User: The surface this nanobody covers is a patch of helix, strand and loop on a HigB family toxin, from a type II toxin-antitoxin system of Alphaproteobacteria.

Target: MGTCCLRSCVRSLAPSVERWYALVKAANWTSTGDVQKAAPRAKVLNSERVRFEIAGGDFRLVAAFDFRRQIAFVKFVGTHAEYDRIDALTVSHF

Starting nanobody: DVQLVESGGGLVQPGGSLRLSCAASGFTLSEAYASWFRQAPGKEREFIGAIFGPNGNTYYADSEKGRFTISRDNSKNTLYLQMNSLRPEDTAVYYCAAISLAILKLGSSDKYWGQGTLVTVSS

Co-folded model of the target and the binder:
């Protein structure tokens, strides 16, 4: 259940990108497997792309990783509904 | 190199309006997650809202509905916060912040803060 015991306990909606940023900056990932272990609710989409759930699942973030260069390219951030309208394998909003 | 500079703060009467500016240099604002925060005396820093993406989509904290508007002028590489119907409780130092999203180097800091601009709402 993604809902806390009271709706008022869900105060982590902002800044949700900031918390994801902190997680990624603290990590030393070398594969999408490492990403999945560190973020079990994330979904590996292919060898480069991972979809993350942020803000308790209300938002989606898609990042493409270049593990050799240690670079992440954020490709999409949006609500769950917005995510359902895009192709996660090809989206490039950034 | 990378710099964010806020301006536009000052003294304003309750019910008044004020527009804050945040001029960015050393990076392209349209490729960043750009946001506004504020910190009132004795309180924790509070998220107001953010703007990002090619269409300039905005996202606001639930508590900031309808009074504050975030916008971006890409030709001036500048972020704005329009504040309307100001109240004494809005008195705070206002900060802009940005995270580059186009290319995010792991293990280095790509989050930047301005120095802040003081807004005082008082009669």
């Amino acid at each position: 259940m993604g809902t806390c015991c009271l709706r008022s306990c869900v105060r982590s909606l902002a800044p949700s990108v900031e918390r994801w940023y902190a997680l990624v900056k603290a990590a030393n990932w070398t594969s999408t497997g490492d990403v999945q272990k560190a973020a079990p609710r994330a979904k590996v989409l292919n060898s480069e792309r991972v979809r993350f759930e942020i803000a308790g699942g209300d938002f989606r973030l898609v990042a493409a990783f270049d593990f050799r260069r240690q670079i992440a390219f954020v490709k999409f951030v949006g609500t769950h509904a917005e995510y359902d309208r895009i192709d996660a394998l090809t989206v490039s909003h950034f | 190199d990378v710099q964010l500079v806020e301006s536009g703060g000052g003294l304003v009467q309750p019910g008044g309006s004020l527009r804050l500016s945040c001029a960015a240099s050393g990076f392209t604002l349209s490729e960043a997650y750009a946001s506004w925060f504020r910190q009132a005396p004795g309180k924790e820093r509070e998220f107001i809202g953010a703007i990002f993406g090619p269409n300039g989509n905005t996202y606001y904290a639930d508590s900031e509905k309808g009074r504050f508007t975030i916008s971006r002028d890409n030709s001036k590489n500048t972020l704005y916060l329009q504040m309307n119907s100001l109240r004494p409780e809005d008195t705070a130092v206002y900060y802009c912040a940005a995270i580059s999203l186009a290319i995010l180097k792991l293990g280095s800091s790509d989050k930047y803060w301005g120095q802040g601009t003081l807004v005082t709402v008082s009669s």

How do they meet?

Advisor: The binder's CDR3 forms backbone hydrogen bonds with target strand residues Gln70, Ala72 and Val74, and also rests against the target helix around Tyr21. CDR1 and CDR2 cover neighbouring patches. All structures and binding effects here are computed predictions, not experimental measurements. Numbering runs sequentially along each chain, without an antibody scheme, and each candidate is compared with the reference, the best design so far.

User: What does Ser109→Asp in CDR3 do?

Advisor: It is predicted to boost binding greatly, and this candidate becomes the reference. Serine only grazes target Tyr21 and Lys25, whereas aspartate hydrogen-bonds to the tyrosine and lies against the lysine, whose positive charge plausibly suits it. Binder Gly107 also gains a backbone hydrogen bond with target Val24.

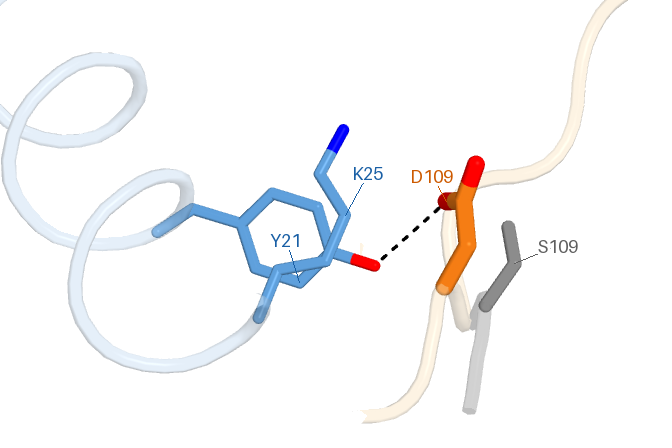
Ser109→Asp beside target Tyr21 and Lys25, with the old side chain gray, the new one orange and target residues blue. Dashes in these pictures mark polar contacts in a single prediction; some don't hold up in repeat predictions, and the text doesn't count them.

User: And Ala102→Val, in the same loop?

Advisor: Predicted binding is about the same, so alanine stays. Both side chains merely skim target Ala72, Phe73 and Phe94, and the added bulk seems to find little to hold.

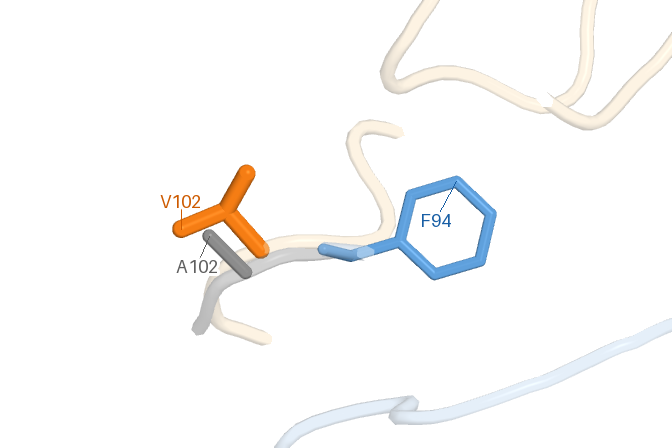
Ala102→Val near target Phe94.

User: How about Ile103→Val, next door?

Advisor: The modelled interface holds level, and the reference stands. Either residue leans on target Phe73, suggesting that isoleucine's extra carbon adds little.

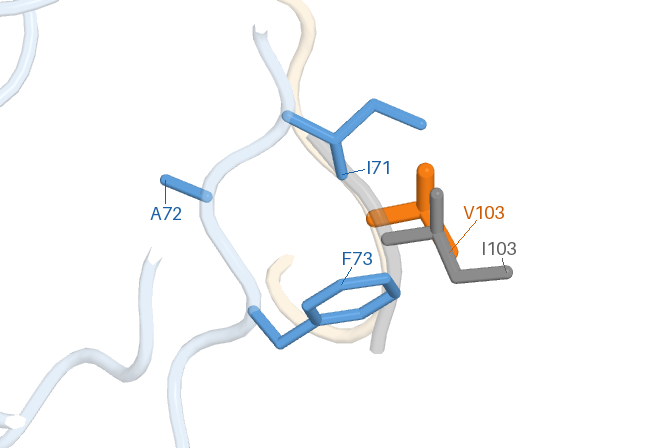
Ile103→Val with target Ile71, Ala72 and Phe73.

User: What happens with Leu106→Gln in CDR3?

Advisor: This is a much poorer predicted binder and is set aside. Leucine nestles against target Ala27, Trp29, Phe65 and Gln70. Glutamine keeps the backbone bond to target Gln70 and hydrogen-bonds to the backbone of Val24 and Ala27, but leaves the aromatic rings. A polar amide probably cannot replace that hydrophobic contact.

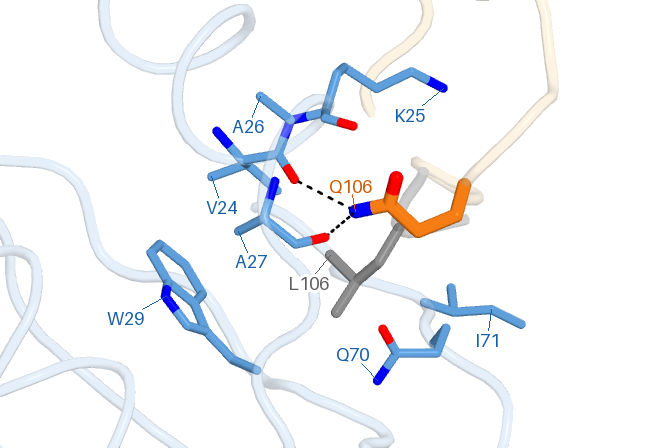
Leu106→Gln among target Val24, Lys25, Ala27, Trp29 and Gln70.

User: What about Ala102→Gly?

Advisor: There is no clear predicted change, and the reference is kept. Like alanine, glycine only brushes the target strand and Phe94, so the methyl group appears dispensable.

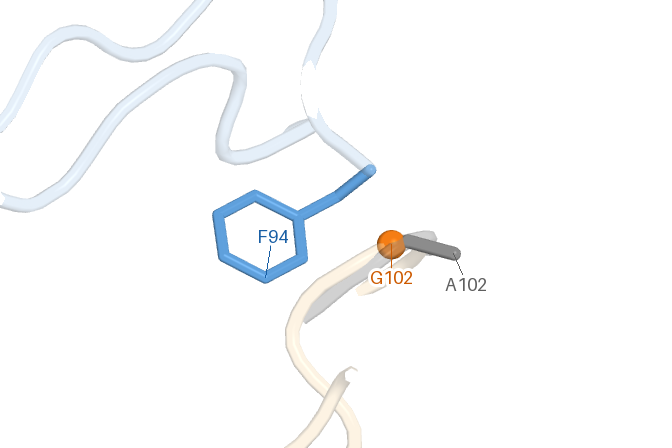
Ala102→Gly near target Phe94.

User: Suppose Asn55→Thr in CDR2 comes with Leu104→Glu and Asp110→Ile in CDR3?

Advisor: That brings a large predicted loss, and none is retained. This candidate cannot be placed reliably on the target, so its contacts are unknown. In the reference, Asn55 hydrogen-bonds to target Glu82, Leu104 lies against target Trp20 and Tyr21, and the Asp110 backbone bonds to that tyrosine. Burying glutamate's charge beside those rings could be costly, but the mutations are not separated.

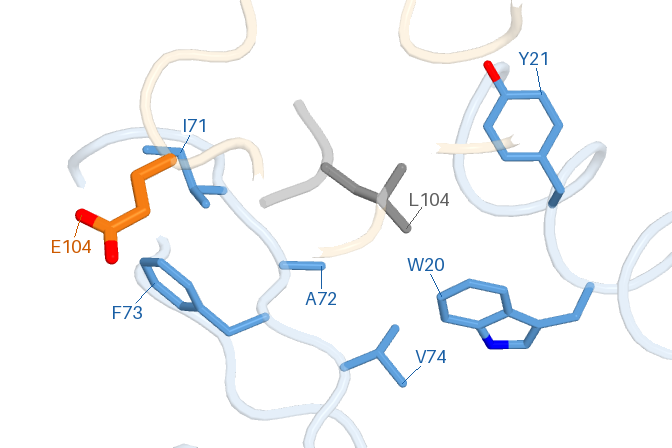
Leu104→Glu, with the candidate laid onto the earlier design's pose, near target Trp20, Tyr21 and Ala72.

User: And Phe52→Leu and Asn57→Tyr in CDR2, with Leu106→Ile in CDR3?

Advisor: The modelled interface improves, and all three enter the reference. Position 52 moves from target Phe59 and Val77 to Leu13. Tyr57 preserves asparagine's hydrogen bond to target Glu82 while adding contact with Leu13, Phe59 and Gly78. Ile106 remains hydrophobic, trading target Trp29 for Ile71. Tyrosine's combination of ring and hydroxyl may help, though no single mutation can take the credit.

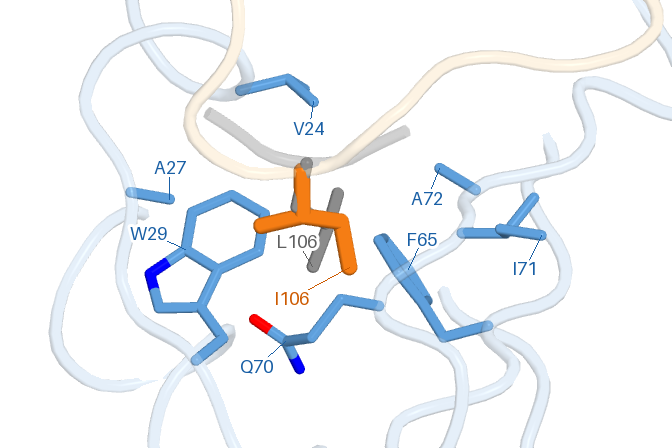
Leu106→Ile among target Ala27, Trp29, Phe65, Gln70 and Ile71.

User: What comes of Tyr57→Trp in CDR2, plus Ile99→Met and Gly107→Trp in CDR3?

Advisor: Together they are predicted to diminish binding sharply, so the reference stays. Trp57 shifts onto target Thr79 and Glu82, giving up tyrosine's hydrogen bond and its hold on Phe59. Met99 still meets target Tyr21. Trp107 reaches target Ala27, Asn28 and Gln70 but loses glycine's backbone bond with Val24, and binder Asp109 no longer bonds to target Tyr21. The bulky rings may displace both loops, although individual effects are unresolved.

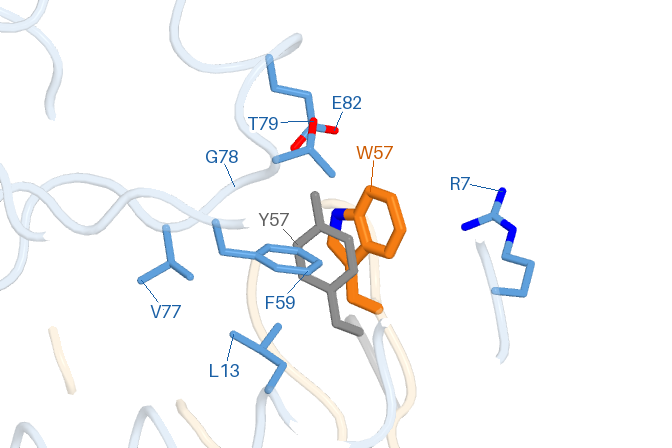
Tyr57→Trp with target Leu13, Phe59, Gly78, Thr79 and Glu82.

User: How does Asp110→Thr in CDR3 fare?

Advisor: It is an equivalent predicted binder, and aspartate remains. The hydrogen bond to target Tyr21 comes from the backbone and persists, which probably explains the tolerance.

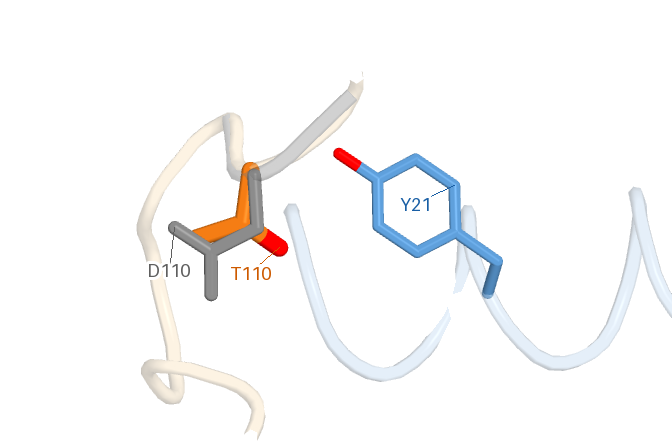
Asp110→Thr beside target Tyr21.

User: What about Ile99→Pro in CDR3?

Advisor: The predicted loss is large, and the mutation is dropped. Isoleucine rests on target Tyr21, while the proline candidate has no dependable bound arrangement. Proline restricts the backbone and lacks an amide hydrogen, so it may distort the base of the loop.

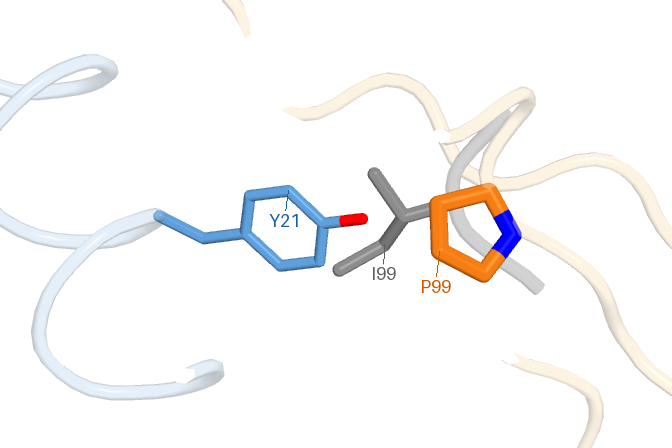
Ile99→Pro beside target Tyr21.

User: And Ala102→Met?

Advisor: The modelled interface deteriorates, so alanine is kept. Methionine presses against target Phe94, which alanine hardly reaches, so the contacts alone do not explain the result. Since glycine and valine are tolerated, a long side chain may be harder to accommodate.

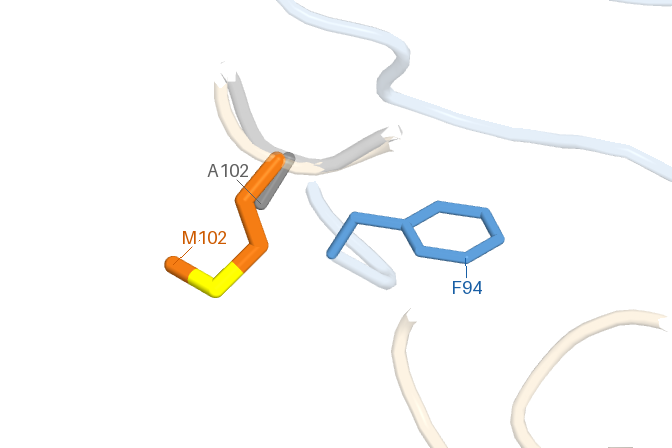
Ala102→Met near target Phe94.

User: What follows from Asn55→His in CDR2 with Gly107→Ala and Asp110→Pro in CDR3?

Advisor: The candidate is a far poorer predicted binder and is discarded. His55 gains contact with target His93, but Ala107 loses the backbone bond with target Val24, and Pro110 loses the one to target Tyr21. Binder Ser108 also loses its backbone pairing with target Lys25. Disturbance of this CDR3 stretch is a plausible cause, without singling out one mutation.

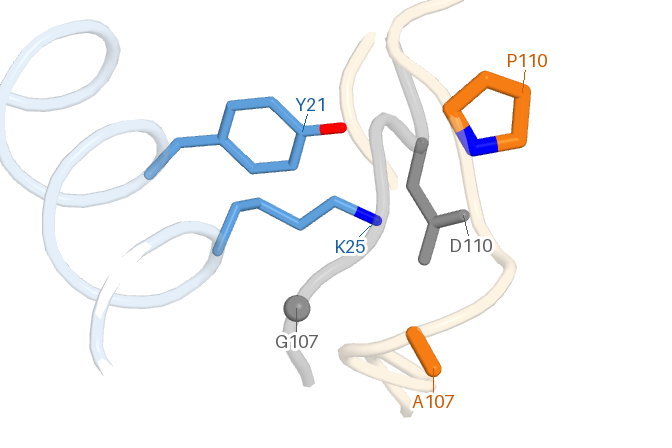
Gly107→Ala and Asp110→Pro, with the old binder laid onto the new pose, near target Tyr21 and Lys25.

User: What does Asn55→Ser do alone?

Advisor: It is predicted to diminish binding, and asparagine stays. In this reference, asparagine lightly touches target Val77 and Glu82, while the shorter serine makes no lasting contact. Such faint contacts offer only a partial explanation.

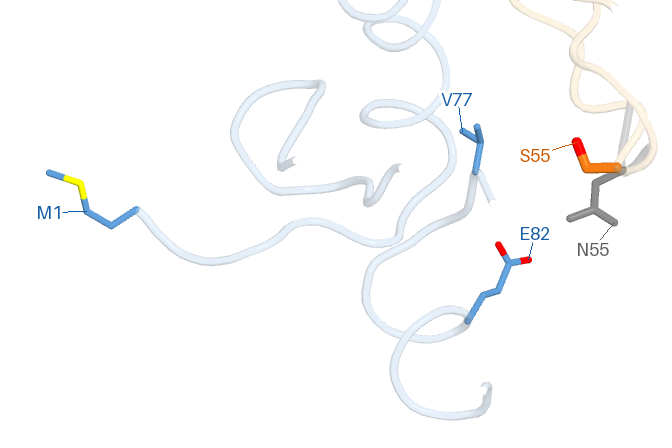
Asn55→Ser with target Met1, Val77 and Glu82.

User: How about Lys105→Ser in CDR3?

Advisor: Predicted binding is essentially unchanged, as is the reference. Both residues sit at the fringe of target Val24 and Gln70, so lysine's length and charge seem unimportant here.

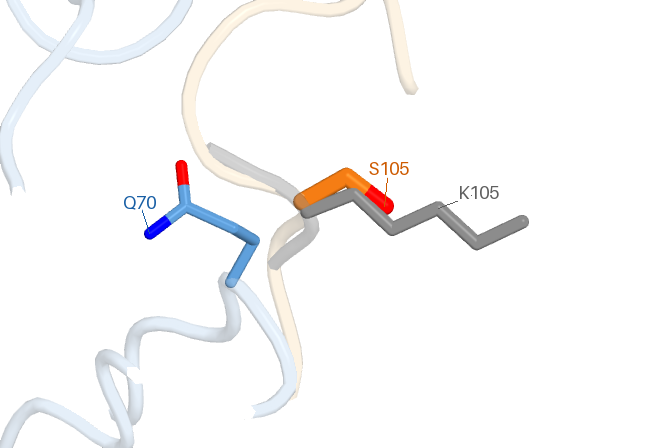
Lys105→Ser near target Gln70.

User: And Tyr57→Ile in CDR2?

Advisor: That gives a predicted loss, so tyrosine remains. Isoleucine keeps neither the packing against target Leu13, Phe59 and Gly78 nor the hydrogen bond to Glu82. Hydrophobicity alone appears insufficient without tyrosine's reach and hydroxyl.

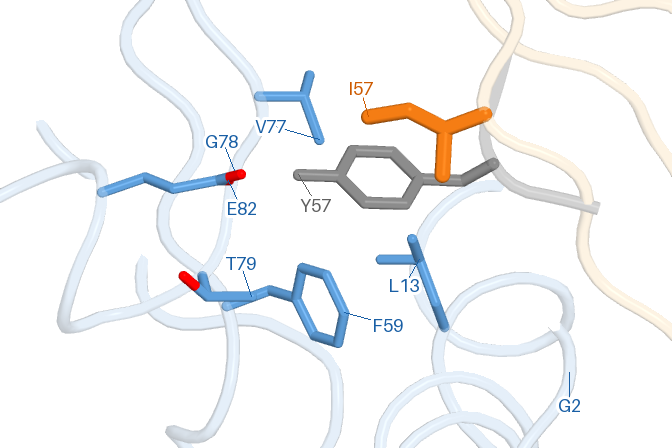
Tyr57→Ile with target Leu13, Phe59, Gly78 and Glu82.

User: What about Thr58→Phe in CDR2?

Advisor: It yields a predicted gain and joins the reference. Threonine grazes target Val10, and phenylalanine only grazes target Arg7. Binder Leu104 picks up contact with target Val24, so the effect may be indirect, but the contacts give no clear reason.

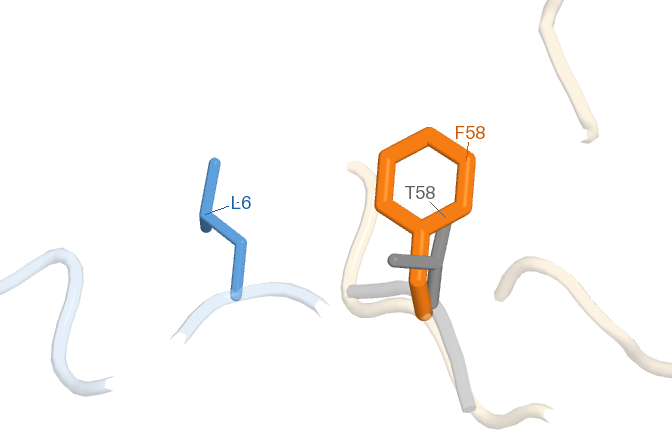
Thr58→Phe near target Leu6.

User: Which design is best overall?

Advisor: The one carrying Phe52→Leu, Asn57→Tyr, Thr58→Phe, Leu106→Ile and Ser109→Asp. It is a far better predicted binder than the start, with a confidently modelled interface.

Final nanobody: DVQLVESGGGLVQPGGSLRLSCAASGFTLSEAYASWFRQAPGKEREFIGAILGPNGYFYYADSEKGRFTISRDNSKNTLYLQMNSLRPEDTAVYYCAAISLAILKIGSDDKYWGQGTLVTVSS

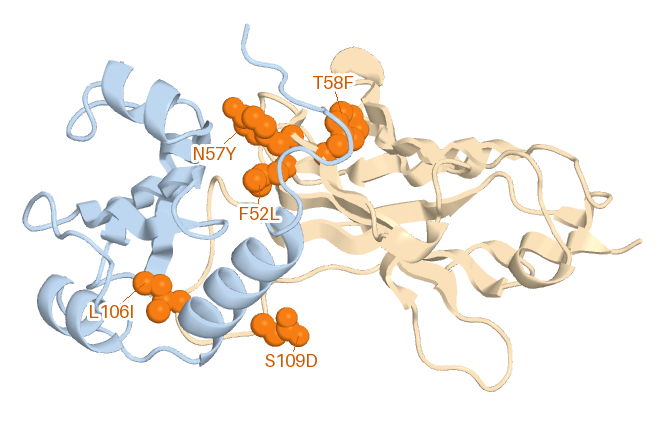
The whole final complex, with the target pale blue, the binder pale orange and side chains that differ from the start as orange spheres.

User: What does this target want from a binder?

Advisor: The predictions favor a CDR3 whose backbone pairs with the target strand through positions 101, 104 and 106, backed by hydrophobic side chains: Leu101 on target Val74 and Phe94, isoleucine or valine at 103 on target Phe73, Leu104 on target Trp20 and Tyr21, and leucine or isoleucine at 106 on target Ala27 and Phe65.

Along the helix, they favor binder Asp109 beside target Tyr21 and Lys25, the clearest gain from a single mutation. The best design also retains Ile99 against that tyrosine, Gly107 bonded to target Val24, and Lys111 in a salt bridge with target Glu18. In CDR2, the preference is for Tyr57 spanning target Phe59 and Glu82, with Asn55 and Phe58 favored for less obvious reasons.

Binder positions 105 and 110 tolerate serine and threonine respectively, and 102 accepts small residues. The predictions argue against glutamine at 106, proline at 99, methionine at 102, serine at 55 and isoleucine at 57. Charge at 104, tryptophan at 57, larger residues at 107 and proline at 110 also look risky, though that evidence comes only from combined mutations.